The target is the damage-inducible protein DinB from Phycisphaerae.

Target sequence: MSQNDPDHQTDPHAVLLAHDRWANNQLYAACQALSQEQFTQPFPMGTGSLRNNLVHNLGAMRGWTDVLDETESRPRLEEGQHTLDDIIAMHDPIADDFQRAALRRPFDTIINRQRGDESYTFTVGGILAHVTTHSMHHRAQCLNMLRQLGIESLPRSSVMEWMLFADTQ

Starting binder sequence: SYFSENVLPEAAGEALAAAIYIAVYAIFKGPETYDQAIELVEDALEYIDENIDNNKYMAPGEFDIFREDLEESLEFMEEHR

Every structure and every effect on binding described here comes from computation, not experiment.

## Mutant 1: positions 69 and 72

We begin with two binder mutations in helix 4, D to L at position 69 and E to W at position 72. Both original residues hydrogen-bond to target S158. D69 also bonds to the backbone of target V159, while E72 rests on target M160, near the like charge of E161.

With these mutations, the binder is predicted to bind less tightly. Its placement is too uncertain to assign new contacts, but losing two hydrogen-bonding carboxylates is a plausible cause. The starting design remains the running best.

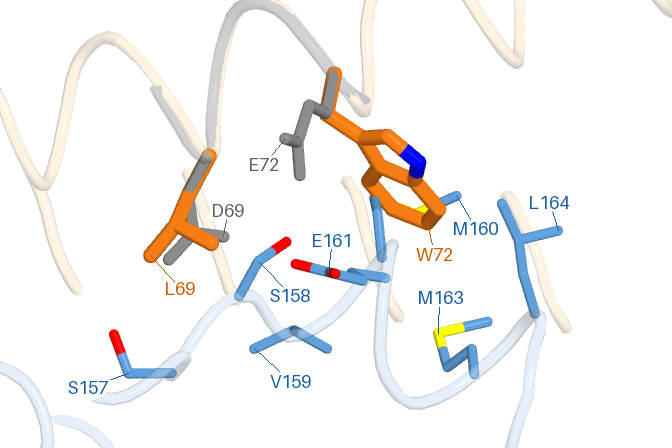
D to L at position 69 and E to W at position 72 are overlaid on the earlier pose near target S158 and M160, with old side chains gray, new ones orange and target residues blue. Each close-up shows one of several predicted models, with close polar atoms joined by dashes; the description keeps to bonds found in a majority of the models.

## Mutant 2: positions 20, 21 and 27

Helix 2 receives I to F at position 20, Y to S at position 21 and I to V at position 27. I20 touches target M136 and V159, and I27 touches target M160. Y21 lies against target H13, L16 and A129, hydrogen-bonding to the histidine.

This variant is modelled to bind worse and is set aside. No reliable pose emerges. Enlarging one side chain while shrinking two may spoil the fit of the helix.

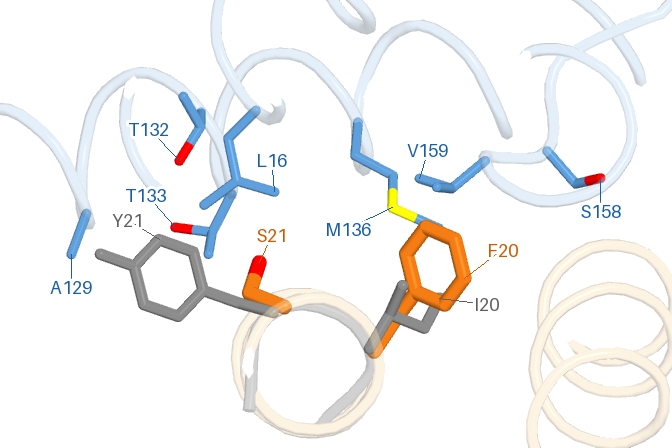
Y to S at position 21 and I to F at position 20 appear beside target L16, M136 and V159.

## Mutant 3: positions 17 and 62

Next come A to Y at position 17, in helix 2, and E to T at position 62, in helix 4. A17 sits against target T133 and M136, and E62 against target Q141 and N144.

The pair leaves a weaker predicted binder, so the running best stands. The new contacts are uncertain. Tyrosine may be too large for the alanine's space, or threonine too short to replace glutamate.

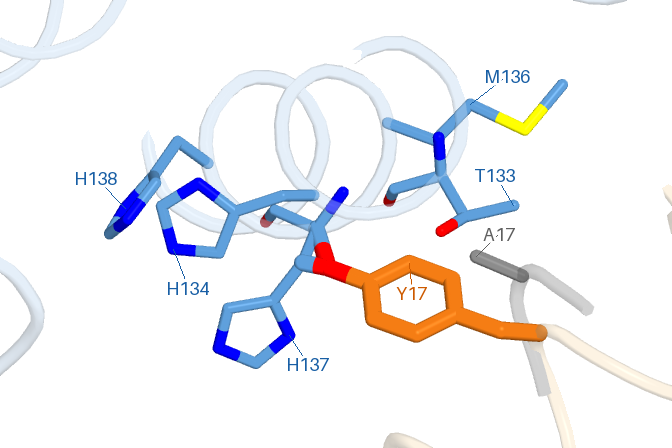
A to Y at position 17 is shown with target T133, M136 and H137.

## Mutant 4: position 13

Consider G to W at position 13, in helix 2, where the glycine only grazes target H137.

With tryptophan, the binder is predicted to bind far more tightly, and it becomes the running best. W13 covers target T133, H134 and H137. Binder Y21 also trades target H13 and A129 for T132 and M136, and binder F28 reaches target Q9. In this design, the gain may come from the ring's added surface, the accompanying shift in contacts, or both.

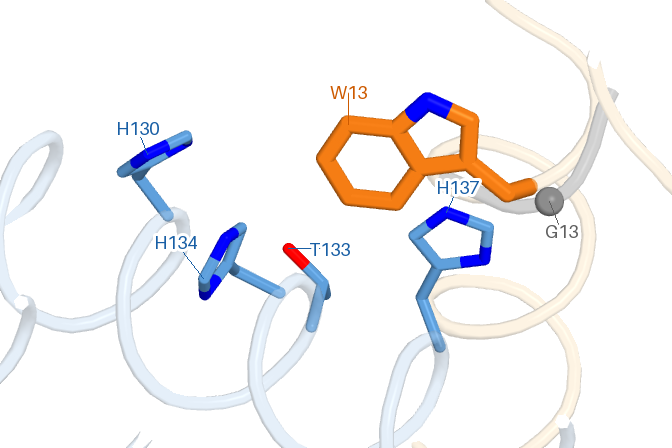
G to W at position 13 is shown with target T133, H134 and H137.

## Mutant 5: position 62

The mutation is E to M at position 62. In the running best, E62 hydrogen-bonds to target H137 and touches A140.

The methionine variant is computed to bind far worse and is dropped. It cannot be placed reliably on the target. Methionine offers length but no carboxylate, which suggests that the polar tip of glutamate matters here.

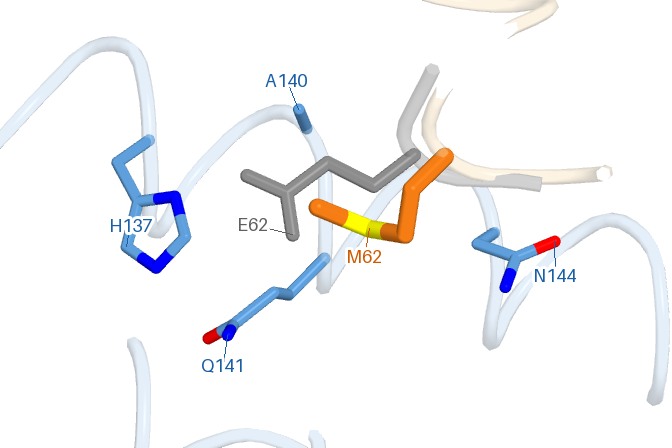
E to M at position 62 appears near target H137, A140 and Q141.

## Mutant 6: positions 13, 24 and 65

This mutant combines W to G at position 13, V to A at position 24 and I to F at position 65. In helix 2, W13 covers target T133, H134 and H137, and V24 meets target V159 and M163. In helix 4, I65 meets target A140 and L143.

These mutations leave a much weaker predicted binder and are not kept. G13 makes only marginal contact with target H137, A24 retains just V159, and F65 leaves A140 to lie against target L143, N144, R147 and L154. The salt bridge to target R147 passes from binder E68 to D64. Lost packing and the bulk of F65 could each contribute.

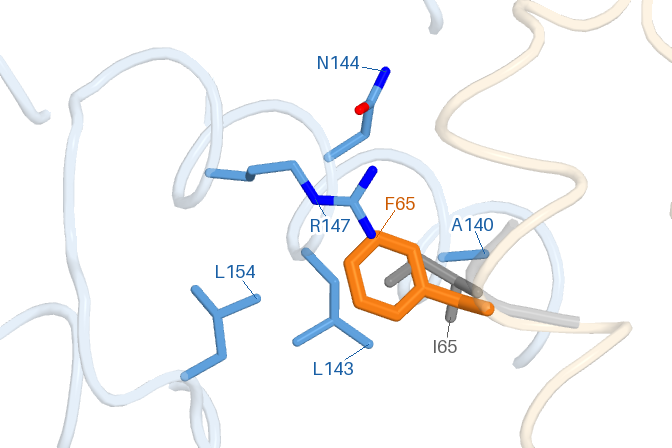
I to F at position 65 is drawn with target A140, L143, R147 and L154.

## Mutant 7: positions 62 and 65

Now E to D at position 62 accompanies I to F at position 65. Both original residues touch target A140; E62 also bonds to target H137, and I65 contacts target L143.

With this pair, the binder is expected to bind far less tightly, so the running best stays. The model gives no dependable pose. Aspartate may fall short of the histidine, or phenylalanine may crowd the interface. Both mutants containing F65 fare poorly, but neither isolates it.

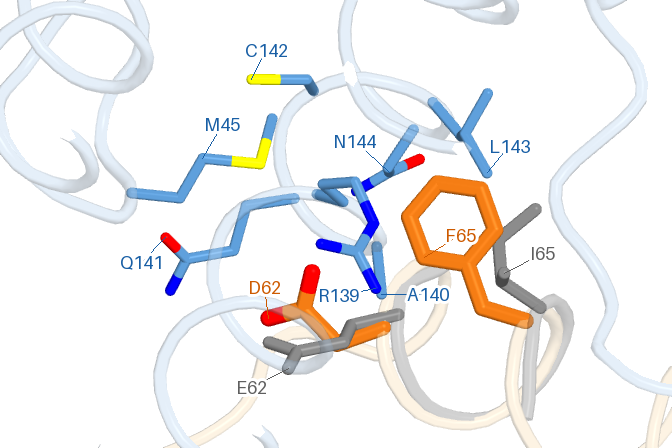
I to F at position 65 and E to D at position 62 are overlaid on the earlier pose near target A140, Q141 and L143.

## Mutant 8: positions 24 and 66

The mutations are V to A at position 24 and F to Y at position 66. V24 contacts target V159 and M163, while F66, in helix 4, contacts target M136, H137 and A140.

This variant is predicted to bind better, and both mutations enter the running best. A24 touches target V159 and M160, and Y66 touches only A140. Binder E62 gains a hydrogen bond to target Q141, and binder E14 meets target T133. The helices may settle more favorably, although neither mutation can be credited alone.

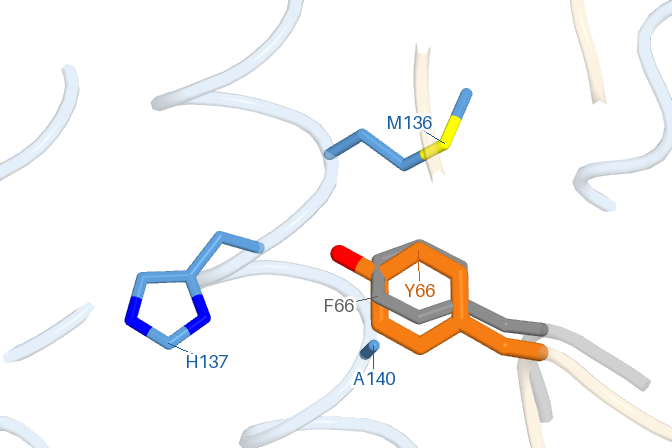
F to Y at position 66 appears beside target M136, H137 and A140.

## Mutant 9: position 61

Take G to E at position 61, where the helix 4 glycine just brushes target N144.

The mutation leaves a much weaker binder in the model and is discarded. E61 rests against target N144, but the bond from binder E62 to target Q141 disappears, as does the salt bridge from binder E68 to target R147. The added bulk and charge probably disturb these polar pairs, outweighing new contacts made by binder F28 and D69.

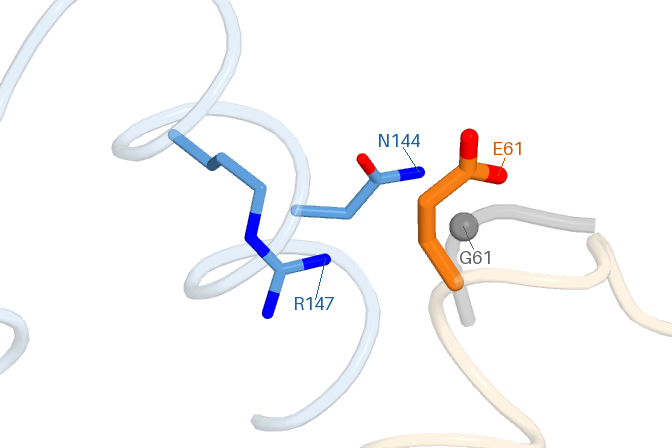
G to E at position 61 is drawn with target N144 and R147.

## Mutant 10: positions 28, 69 and 73

Here F to L at position 28 joins D to E at position 69 and S to L at position 73. F28, in helix 2, touches target M163. In helix 4, D69 now only skims target S158 and V159, and S73 scarcely reaches target M160.

With these mutations, the binder is predicted to bind more tightly, and all three pass into the running best. L28 contacts target M1, V15 and M163, E69 rests on target S158, and L73 meets target M160. Leucine suits these nonpolar partners and glutamate reaches farther than aspartate, so closer packing is a likely explanation for the combined gain.

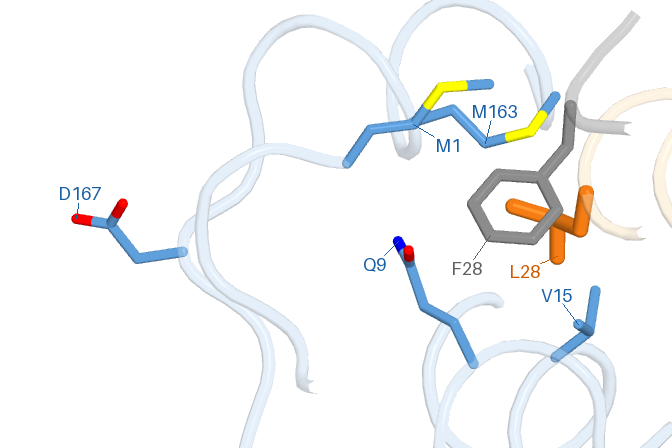
F to L at position 28 is shown among target M1, V15 and M163.

## Mutant 11: positions 21, 24 and 73

The mutations are Y to Q at position 21, A to S at position 24 and L to V at position 73. Y21 now contacts target L16, H19, T132, M136 and V159, with a hydrogen bond to H19. A24 touches target V159, and L73 touches target M160.

The variant is computed to bind worse and is not carried forward. Q21 keeps target L16 and hydrogen-bonds to T132, while S24 and V73 retain their partners. Binder I20 loses target V159. Removing the broad aromatic ring may be costly, although the other mutations could contribute.

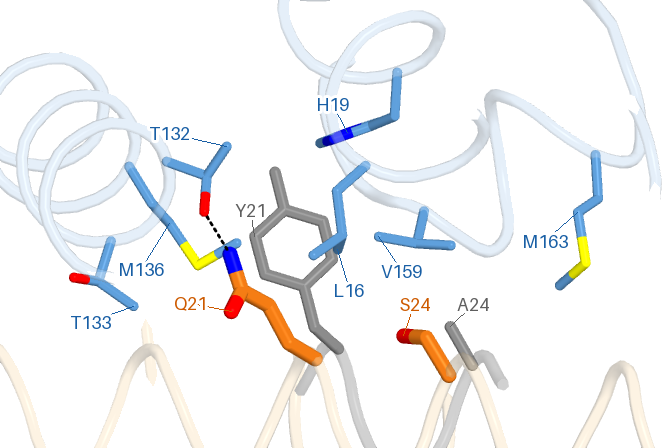
Y to Q at position 21 and A to S at position 24 appear with target L16, H19, T132 and V159.

## Mutant 12: positions 66 and 69

This mutant pairs Y to E at position 66 with E to R at position 69. Y66 lies against target M136 and A140, and E69 against target S158.

The pair leaves a far weaker predicted binder, and the running best holds. E66 keeps only target A140. R69 still touches target S158 and adds a hydrogen bond to S157, but binder E72 loses target S158 and M160. A carboxylate probably suits the nonpolar patch poorly, and arginine may disturb its neighbor.

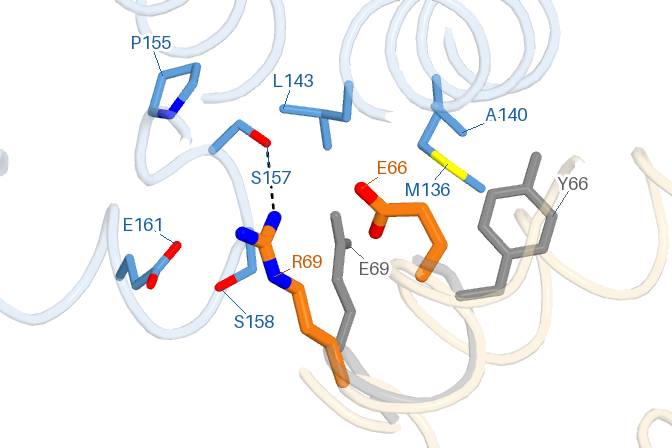
E to R at position 69 and Y to E at position 66 are drawn near target M136, A140, S157 and S158.

## Mutant 13: positions 13 and 61

Next are W to S at position 13 and G to E at position 61. W13 spans target T133, H134 and H137, while G61 lightly contacts target N144.

With both mutations, the binder is expected to bind far less tightly, and neither is kept. S13 hydrogen-bonds to target H137, and E61 meets target N144. Binder E62 again loses its bond to target Q141. The resemblance to mutant 9 points toward E61, without excluding a cost from serine.

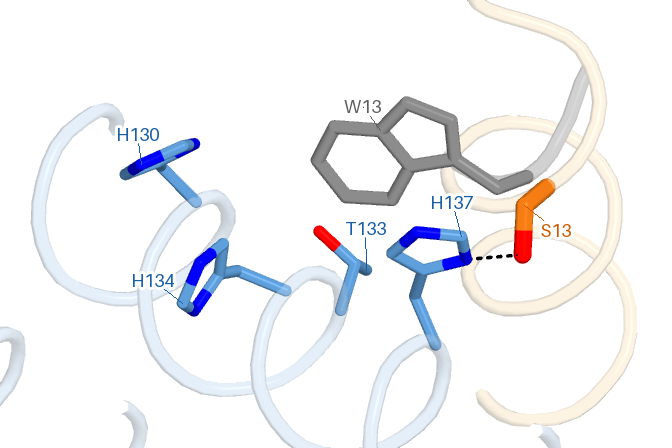
W to S at position 13 appears beside target T133, H134 and H137.

## Mutant 14: position 21

The single mutation Y to N at position 21 replaces the residue that bonds to target H19 and also contacts L16, T132, M136 and V159.

The asparagine variant is modelled to bind worse, so tyrosine stays. N21 touches only target L16, and binder I20 again loses target V159. As with glutamine, a small amide seems unable to cover this largely nonpolar surface.

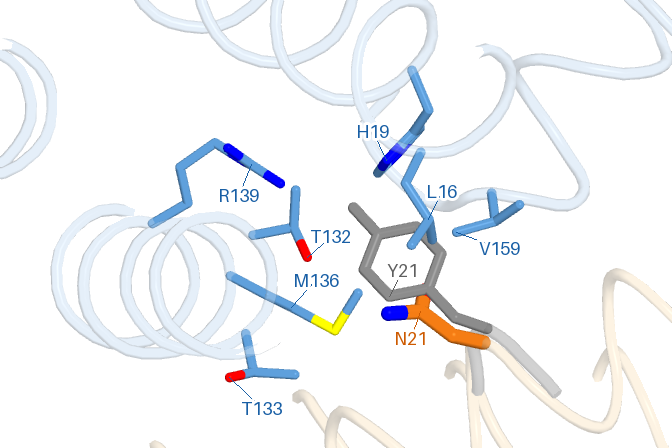
Y to N at position 21 is shown with target L16, H19, M136 and V159.

## Mutant 15: position 13

Now W to G at position 13 is made alone, removing the ring that lies on target T133, H134 and H137.

The mutation leaves a binder predicted to be about equally good, and the running best is unchanged. G13 hardly reaches target H137, but binder E14 picks up target T133 and H134, perhaps compensating. The contacts do not fully explain the contrast with mutant 4; the value of tryptophan appears to depend on the rest of the sequence.

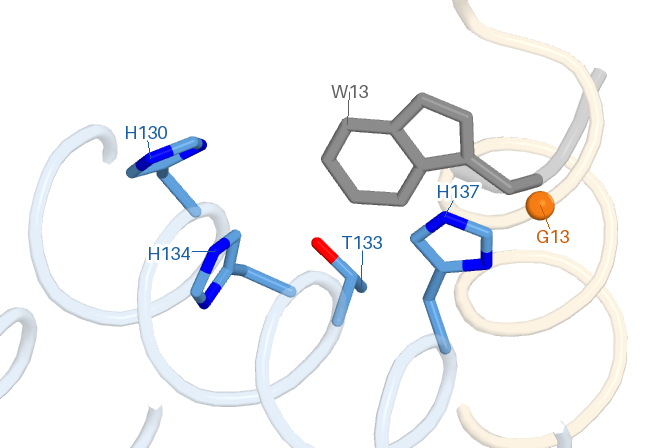
W to G at position 13 is drawn with target T133, H134 and H137.

## What the predictions favor

The best design is mutant 10, predicted to bind far better than the start. It carries W13, A24, L28, Y66, E69 and L73.

Final binder sequence: SYFSENVLPEAAWEALAAAIYIAAYAILKGPETYDQAIELVEDALEYIDENIDNNKYMAPGEFDIYREELEELLEFMEEHR

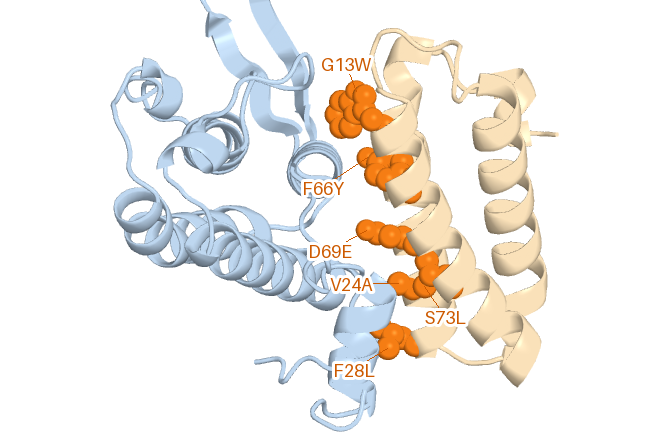
The final complex shows the target in pale blue and the binder in pale orange, with side chains that differ from the start as orange spheres.

Binder helices 2 and 4 carry the interface. On helix 2, the predictions favor a mostly nonpolar face: small A17 and A24, aliphatic I20 and L28, and aromatic Y21, which spans target L16, M136 and V159 while bonding to H19. W13 helps the starting design greatly but appears dispensable in the final one.

On helix 4, they favor I65 and Y66 around target A140, and L73 and F76 against target M160. Glutamates flank this packing: E62 bonds to target H137 and Q141, E68 pairs with target R147, and E69 and E72 meet target S158.

The clearest mutations to avoid are glutamate at binder position 61, methionine at 62 and asparagine at 21, each unfavorable alone. The predictions also discourage large rings at 17 and 65, and E66 together with R69, although that evidence comes only from combined mutations.